The target is PrtN, a transcriptional regulator of pyocin genes from Gammaproteobacteria, and the binder is a 112-residue nanobody. All structures and changes in binding here come from computation, not experiment. Residues are numbered sequentially along each chain, without an antibody numbering scheme.

Target sequence: MPRQETVELVYRIFGDVLVPLEQVRERWFRNLNKENFSKALACGRIALPVTTLDDSHKAMQFVALDHLAAYVDQRANQAG

Starting nanobody: EVQLVESGGGLVQAGGSLRLSCVASGIIVRDHKIAWYRQPPGNERDWVATIEGDKLDYADSVKGRFTVSRDNAKNTLYLQMNSLEPEDTATYYCWDNASNIWGQGTLVTVSS

A model of the two together, with the target as the first chain:
């Protein structure tokens, strides 16, 4: 589980419990274009689960806020 | 509850081989996207390889040397590591995408 402090800080950045995938890319992965970001998520190179709100192939894609916070905690522990 | 338990790490000379195991419970590995990651000492965790159904993807740094396989009867993933280099020294983890669960890791040390 991510630290509650991290969850609160990530919420201040994005302001939502589900963050549209493009916002995550623009904020934290601008070194990757949309296609390369999508490939990295799909293959798991970026360890972020993607969430949809229905089962349609055209459903909007999100990252849950708590998964973003967990990602930050795990990357911060690795850098130390 | 989902659990992933890695094993098979150890000390090996450069050029050697090791096979890592990831035993899963609470999920069926055939139905899940599962990935191997590694964290070298003092560095960021790096993606190594992913298996989802019949699709296998590998990081460029391990392509041709590492192979992921699955034993559905044992609900186990394997990472066969050949031609090991000192740069492969790391703690190796498996990760289940759907549950966002990590194993505890297994340490691989490759001596020159």
């Amino acid at each position: 589980m991510p630290r509650q402090e991290t969850v609160e800080l990530v919420y201040r950045i994005f302001g939502d419990v589900l963050v549209p995938l493009e916002q995550v890319r623009e904020r934290w992965f601008r070194n990757l274009n949309k296609e390369n970001f999508s490939k990295a998520l799909a293959c798991g190179r970026i360890a972020l689960p993607v969430t949809t709100l229905d089962d349609s192939h055209k459903a909007m894609q999100f990252v849950a806020l708590d998964h973003l916070a967990a990602y930050v905690d795990q990357r911060a522990n690795q850098a130390g | 509850e989902v659990q992933l338990v890695e094993s098979g790490g150890g000390l090996v000379q450069a050029g050697g081989s090791l096979r890592l195991s990831c035993v899963a419970s609470g999920i069926i590995v055939r139905d899940h996207k599962i990935a191997w990651y590694r964290q070298p000492p003092g560095n960021e965790r790096d993606w190594v390889a992913t298996i989802e159904g019949d699709k296998l993807d590998y990081a460029d740094s391990v392509k041709g040397r590492f192979t992921v396989s699955r034993d559905n009867a044992k609900n186990t993933l394997y990472l066969q590591m050949n031609s090991l280099e000192p740069e492969d020294t790391a703690t190796y983890y498996c990760w289940d995408n759907a549950s966002n669960i990590w194993g505890q890791g297994t340490l691989v040390t490759v001596s020159s």

The starting design sits against target residues 41 to 49 and uses much of its framework to do so. Binder Lys33 in CDR1 hydrogen-bonds to the backbone of target Leu41 and Ala42. Binder Trp47 and Thr50 hydrogen-bond to the backbone of target Cys43, and binder Tyr37 to that of Gly44. In CDR3, Trp95 lies against target Ala47 and Pro49, and Asn100 also meets Pro49.

A second patch lies on a target helix. There binder Glu44 forms a salt bridge with target Arg75, while binder Arg45 and Trp102 rest on target Gln74.

## Mutant 1: K33I+D57E+N100D

Following K33I+D57E+N100D, the binder is predicted to bind the target much more weakly. No reliable pose emerges. Isoleucine cannot make the side-chain hydrogen bonds of binder Lys33, glutamate lengthens the CDR2 residue on target Cys43, and aspartate puts a charge beside target Pro49. Any of these could be responsible, and the starting design remains the running best.

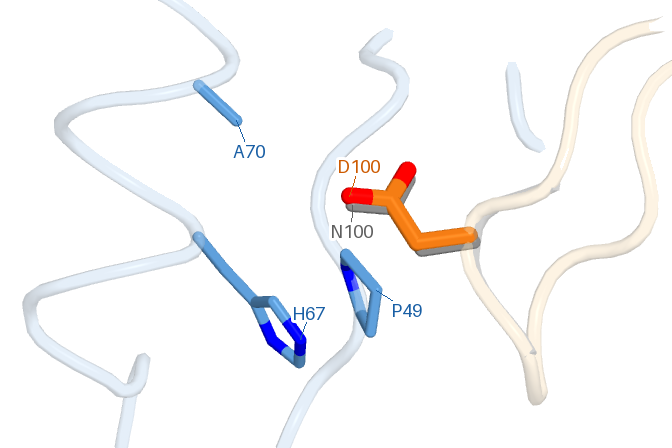
N100D laid onto the earlier pose near target Pro49, His67 and Ala70, with the old side chain gray, the new one orange and target residues blue. Only one of the repeated predictions is pictured each time, with dashes for its possible hydrogen bonds; only those that persist from model to model count as bonds in the text.

## Mutant 2: E52I

Predicted binding after E52I improves. Binder position 52 in CDR2 only grazes target Ala42, before and after the swap, while binder Glu44 gains a contact with target Gln78. Removing a charge beside a small nonpolar residue may help, but the local contacts do not explain the gain. E52I is carried forward.

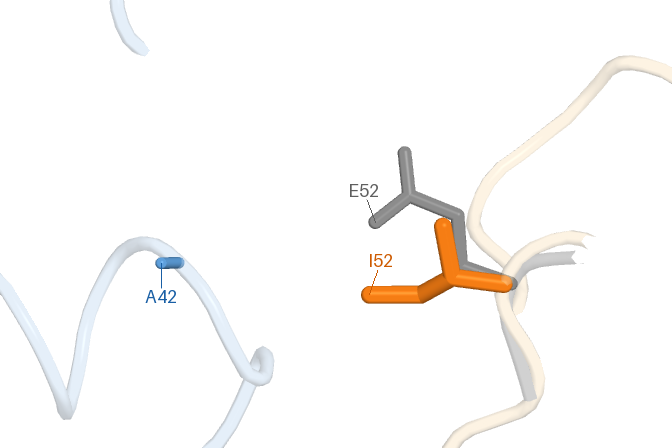
E52I beside target Ala42.

## Mutant 3: K33N+N97I+N100K

The next swaps are K33N+N97I+N100K, and the result is computed to be a far looser binder than the running best. It has no dependable placement on the target. Previously, binder Lys33 bonded to the backbone of target Ala42, Asn97 brushed target Leu48 and Pro49, and Asn100 rested on target Pro49 and His67. Reach, polarity and charge all change together, so the loss cannot be assigned to one swap.

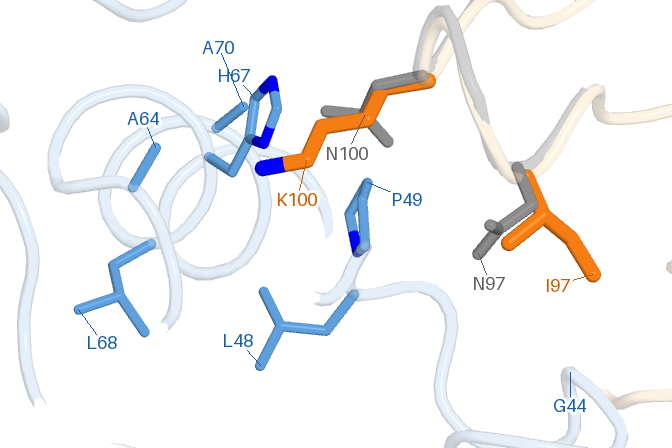
N100K and N97I laid onto the earlier pose, with target Leu48, Pro49 and His67 among the residues drawn.

## Mutant 4: K33F

With K33F, the modelled binding is much weaker. Binder Lys33 lay against target Ala42 and donated a hydrogen bond to its backbone, whereas the phenylalanine mutant finds no convincing pose. A rigid ring cannot supply that bond and may be too bulky so close to the target's main chain. Lysine stays.

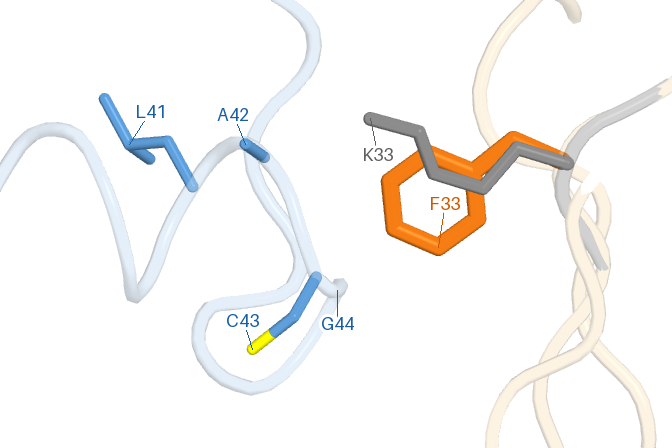
K33F laid onto the earlier pose beside target Leu41, Ala42, Cys43 and Gly44.

## Mutant 5: W95F

Computed binding after W95F deteriorates sharply. Binder Trp95 covers target Ala47 and Pro49, and with phenylalanine the complex can no longer be modelled with confidence. The swap keeps an aromatic ring, so the full breadth of the indole probably matters for spanning these two small nonpolar residues. Tryptophan is retained.

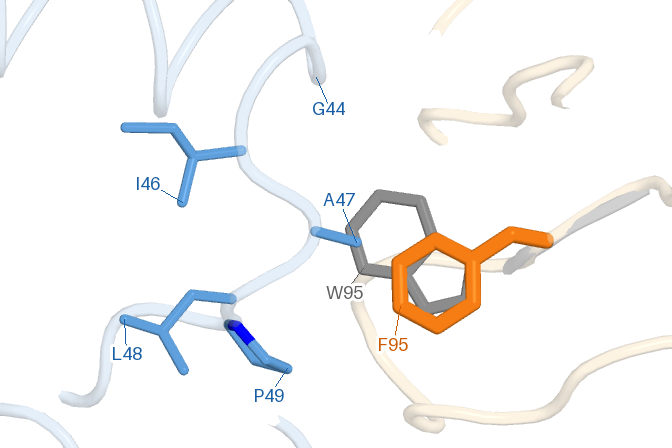
W95F with target Gly44, Ile46, Ala47, Leu48 and Pro49.

## Mutant 6: N100V

N100V gives what is predicted to be a far looser binder than the running best. The contacts of binder Asn100 with target Pro49 and His67 give way to an uncertain pose. Valine is close in size but nonpolar and branched near the backbone, which may suit neither the neighboring histidine nor the shape of CDR3. The swap is dropped.

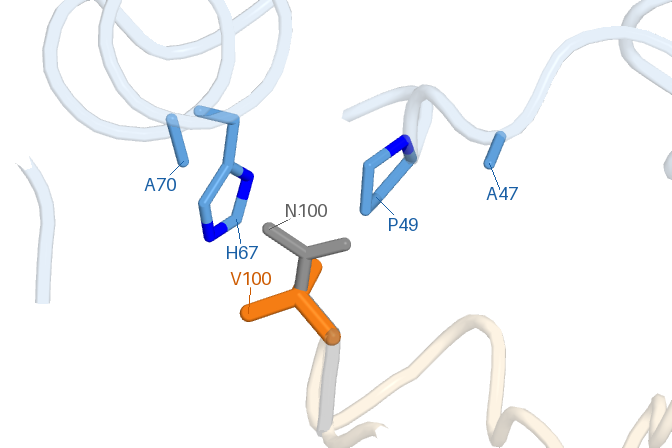
N100V laid onto the earlier pose near target Ala47, Pro49, His67 and Ala70.

## Mutant 7: N100L

Following N100L, the binder is expected to bind much more weakly. Again no trustworthy pose is found. Leucine resembles asparagine in outline and lacks valine's early branch, so branching alone cannot account for both results. The polar amide seems to matter beside target Pro49 and His67, although no hydrogen bond from it to the target is seen. Asn100 stays.

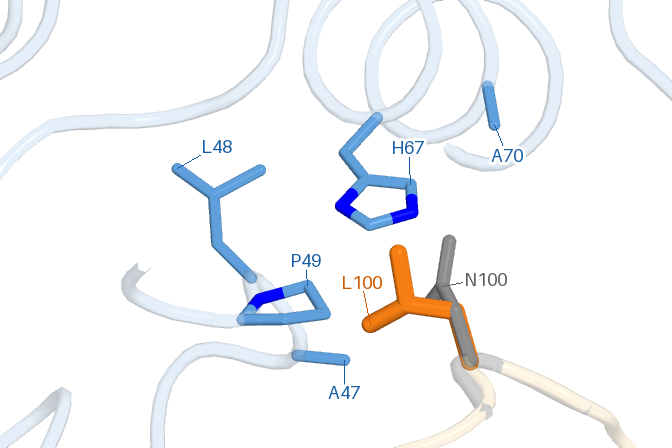
N100L laid onto the earlier pose near target Ala47, Leu48, Pro49, His67 and Ala70.

## Mutant 8: D57Y

Modelled binding after D57Y improves. In the running best, binder Asp57 in CDR2 only skims target Cys43 and Arg45, while the new tyrosine settles against Cys43. An aromatic face is a plausible partner for a sulfur-containing side chain and offers more surface than a short carboxylate. D57Y joins E52I in the running best.

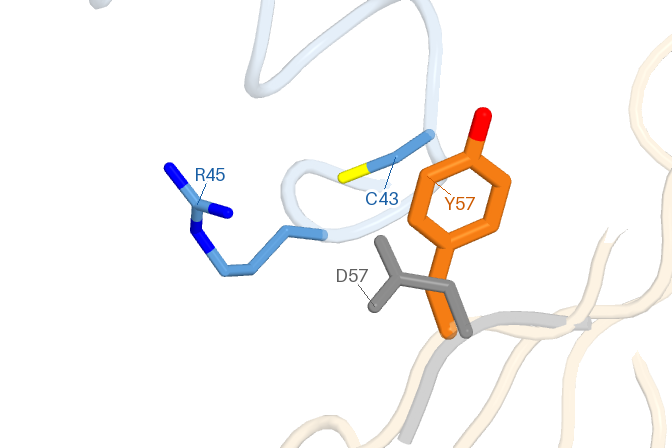
D57Y with target Cys43 and Arg45.

## Mutant 9: L56T

L56T yields a binder predicted to be about as tight as the running best. Neither leucine nor threonine at this CDR2 position keeps a lasting contact with the target, which probably explains why a smaller, more polar side chain makes little difference. Leu56 is kept.

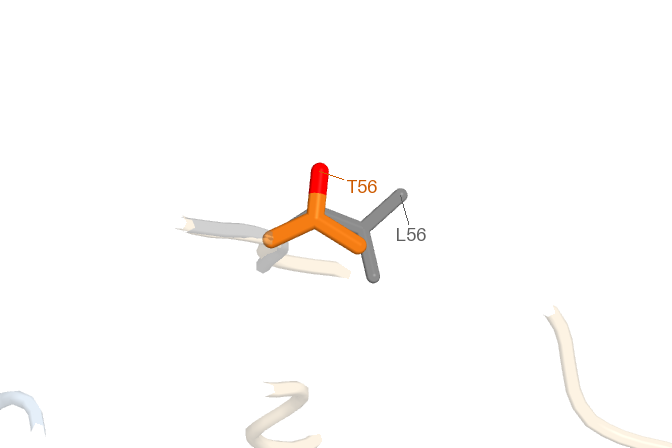
L56T, with no target residue close enough to be drawn.

## Mutant 10: N100S

With N100S, the binder is computed to bind much more weakly. Its position on the target becomes unreliable. Serine is polar but shorter, and may not span target Pro49 and His67 as binder Asn100 does. Together with valine and leucine, this suggests that the site needs both the size and the polarity of asparagine. The running best is unchanged.

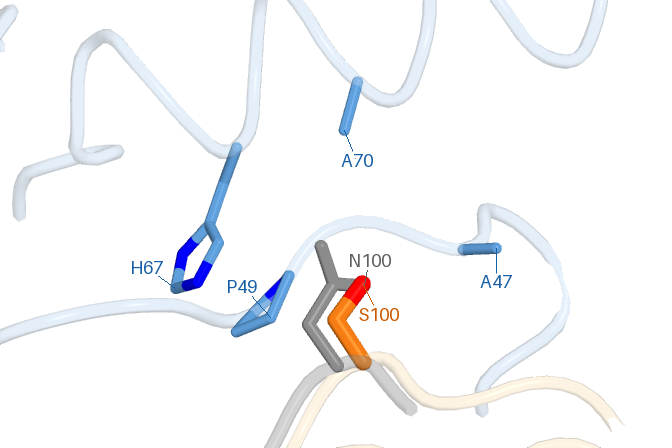
N100S with target Ala47, Pro49, His67 and Ala70.

## Mutant 11: T50S+Y57K+N100Q

Predicted binding after T50S+Y57K+N100Q deteriorates greatly. No firm pose remains. Binder Thr50 both bonded to and lay against target Cys43, and serine keeps its hydroxyl but loses its methyl. Lysine replaces the ring on that same cysteine, and glutamine lengthens the amide beside target Pro49 and His67. The result fits the sensitivity of position 100 without isolating it, and none of the swaps is kept.

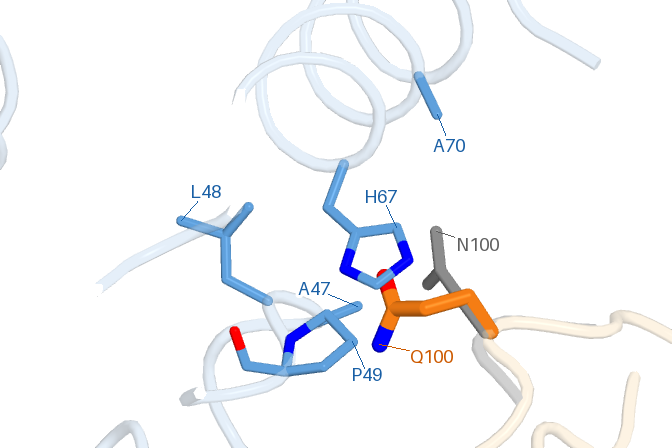
N100Q laid onto the earlier pose near target Ala47, Leu48, Pro49, His67 and Ala70.

## Mutant 12: Y57L+W95Y+N100L

The combination Y57L+W95Y+N100L is modelled as a far looser binder than the running best. It too lacks a credible pose. The swaps remove the ring on target Cys43, shrink the ring over target Ala47 and Pro49, and replace the amide beside target His67. N100L alone was already enough for such a loss, so little can be learned about the other two. All three are set aside.

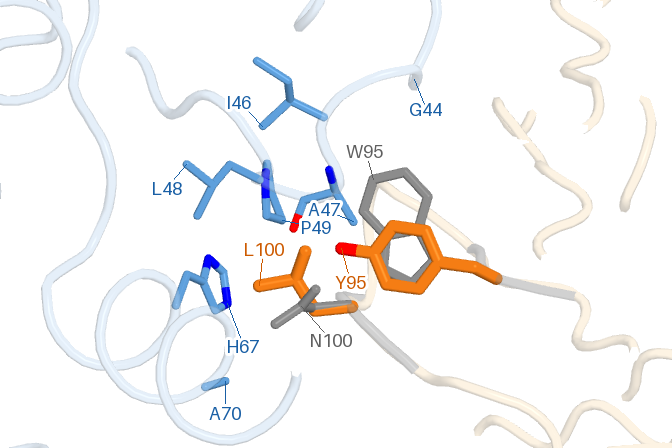
N100L and W95Y laid onto the earlier pose, with target Ala47, Pro49 and His67 among the residues drawn.

## Mutant 13: D31Y

Following D31Y, predicted binding is much weaker. Binder Asp31 in CDR1 has no persistent contact with the target, yet the tyrosine mutant cannot be placed with any certainty. The contacts do not explain this, though an effect on the loop's shape is possible. Asp31 stays.

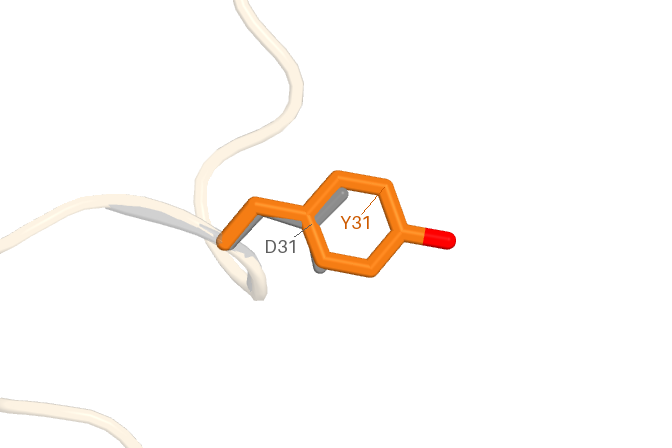
D31Y laid onto the earlier pose, with no target residue close enough to be drawn.

## Mutant 14: K33L

Computed binding after K33L deteriorates sharply. Binder Lys33 hydrogen-bonded to the backbone of target Leu41 and Ala42. Leucine makes only a nonpolar contact with Leu41, and the nanobody adopts a different pose. In this sequence, the lysine's bonds may help hold the original placement. The running best keeps Lys33.

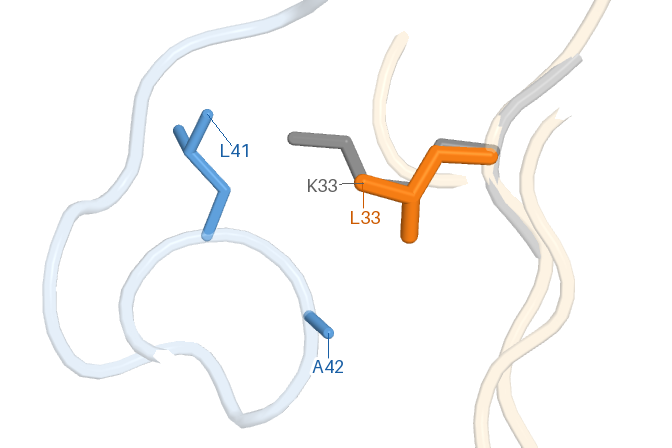
K33L with target Leu41 and Ala42, the old binder laid onto the new pose.

## Mutant 15: K33L+I52K+K55E

K33L+I52K+K55E produces what is predicted to be a far tighter binder than the running best. Binder Leu33 gives up the lysine's backbone bonds and now rests on target Cys43 and Gly44, a reasonable setting for a nonpolar side chain. In CDR2, Lys52 only grazes target Ala42, much as isoleucine did, and position 55 has no lasting target contact as either lysine or glutamate.

K33L alone had the opposite outcome, so its effect depends on one or both CDR2 swaps. Moving a positive charge from position 33 to 52, with an acid nearby at 55, may help the leucine settle, but the contacts do not establish this. All three swaps are carried forward, with Lys52 replacing the earlier isoleucine.

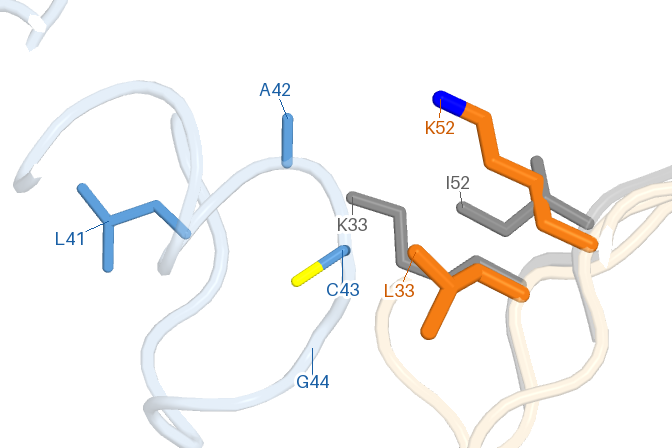
K33L and I52K with target Leu41, Ala42, Cys43 and Gly44.

## Mutant 16: N97W

With N97W, the binder is expected to bind much more weakly. Binder Asn97 in CDR3 lightly brushes target Leu41, Leu48 and Pro49, and the tryptophan mutant has no well-defined pose. Those nonpolar neighbors could suit an indole chemically, but there may be too little room for one. Asn97 is retained.

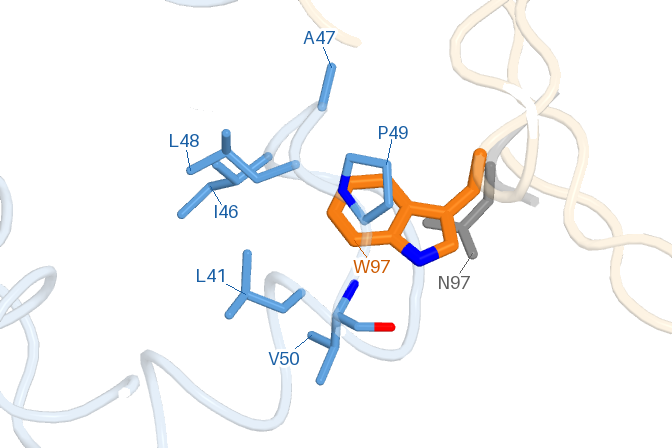
N97W laid onto the earlier pose, with target Leu41, Leu48 and Pro49 among the residues drawn.

## Mutant 17: Y57H

Modelled binding after Y57H remains comparable. Binder Tyr57 lies against target Cys43, whereas the smaller histidine only just reaches it. Close contact from tyrosine therefore seems dispensable in this sequence, and another ring can serve. Tyr57 stays.

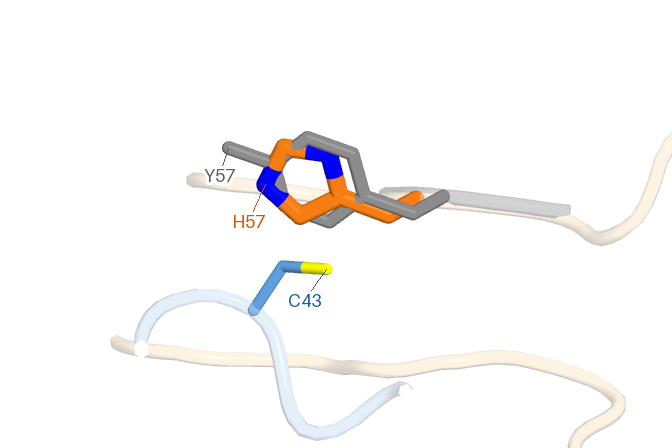
Y57H beside target Cys43.

## The final design

The overall best is mutant 15, which differs from the start by K33L+E52K+K55E+D57Y. It is predicted to bind far more strongly than the starting design, and its interface is modelled with confidence.

Final nanobody: EVQLVESGGGLVQAGGSLRLSCVASGIIVRDHLIAWYRQPPGNERDWVATIKGDELYYADSVKGRFTVSRDNAKNTLYLQMNSLEPEDTATYYCWDNASNIWGQGTLVTVSS

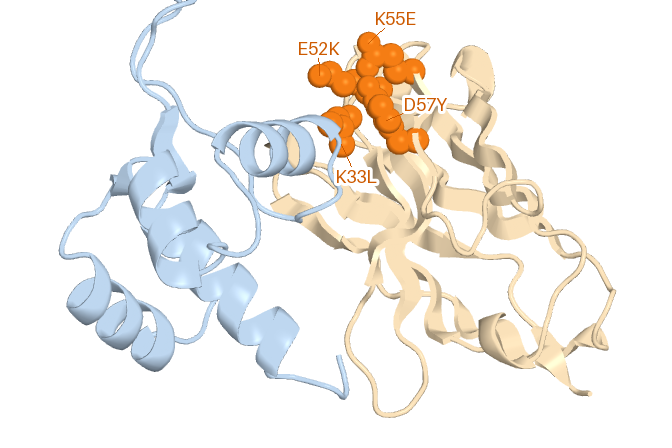
The whole final complex, with the target pale blue, the binder pale orange and the side chains that differ from the start as orange spheres.

## What the target wants

The predictions favor a binder that covers target Cys43 through Pro49 with compact packing and hydrogen bonds to the backbone. Around target Cys43, they favor Thr50 as both a packing and a bonding partner, a ring at 57 (tyrosine or histidine), and Leu33 when accompanied by Lys52 and Glu55. Without those CDR2 swaps, lysine fares better at 33 than leucine or phenylalanine. In CDR3, they favor the broad ring of Trp95 over target Ala47 and Pro49, and the small amide of Asn100 against target Pro49 and His67.

The framework supplies the rest, although these positions were never varied. Binder Tyr37 bonds to the backbone of target Gly44, Arg45 and Ala47, while binder Trp47 and Trp102 lie on target Arg45 and Ala47, respectively. Binder Glu44 pairs with target Arg75, and binder Arg45 rests on target Gln74.

The predictions argue against shrinking Trp95, replacing Asn100, or introducing the large aromatics tried at 31, 33 and 97. Position 56 tolerates threonine, but Asp31 shows that a residue without steady target contact is not always free to change.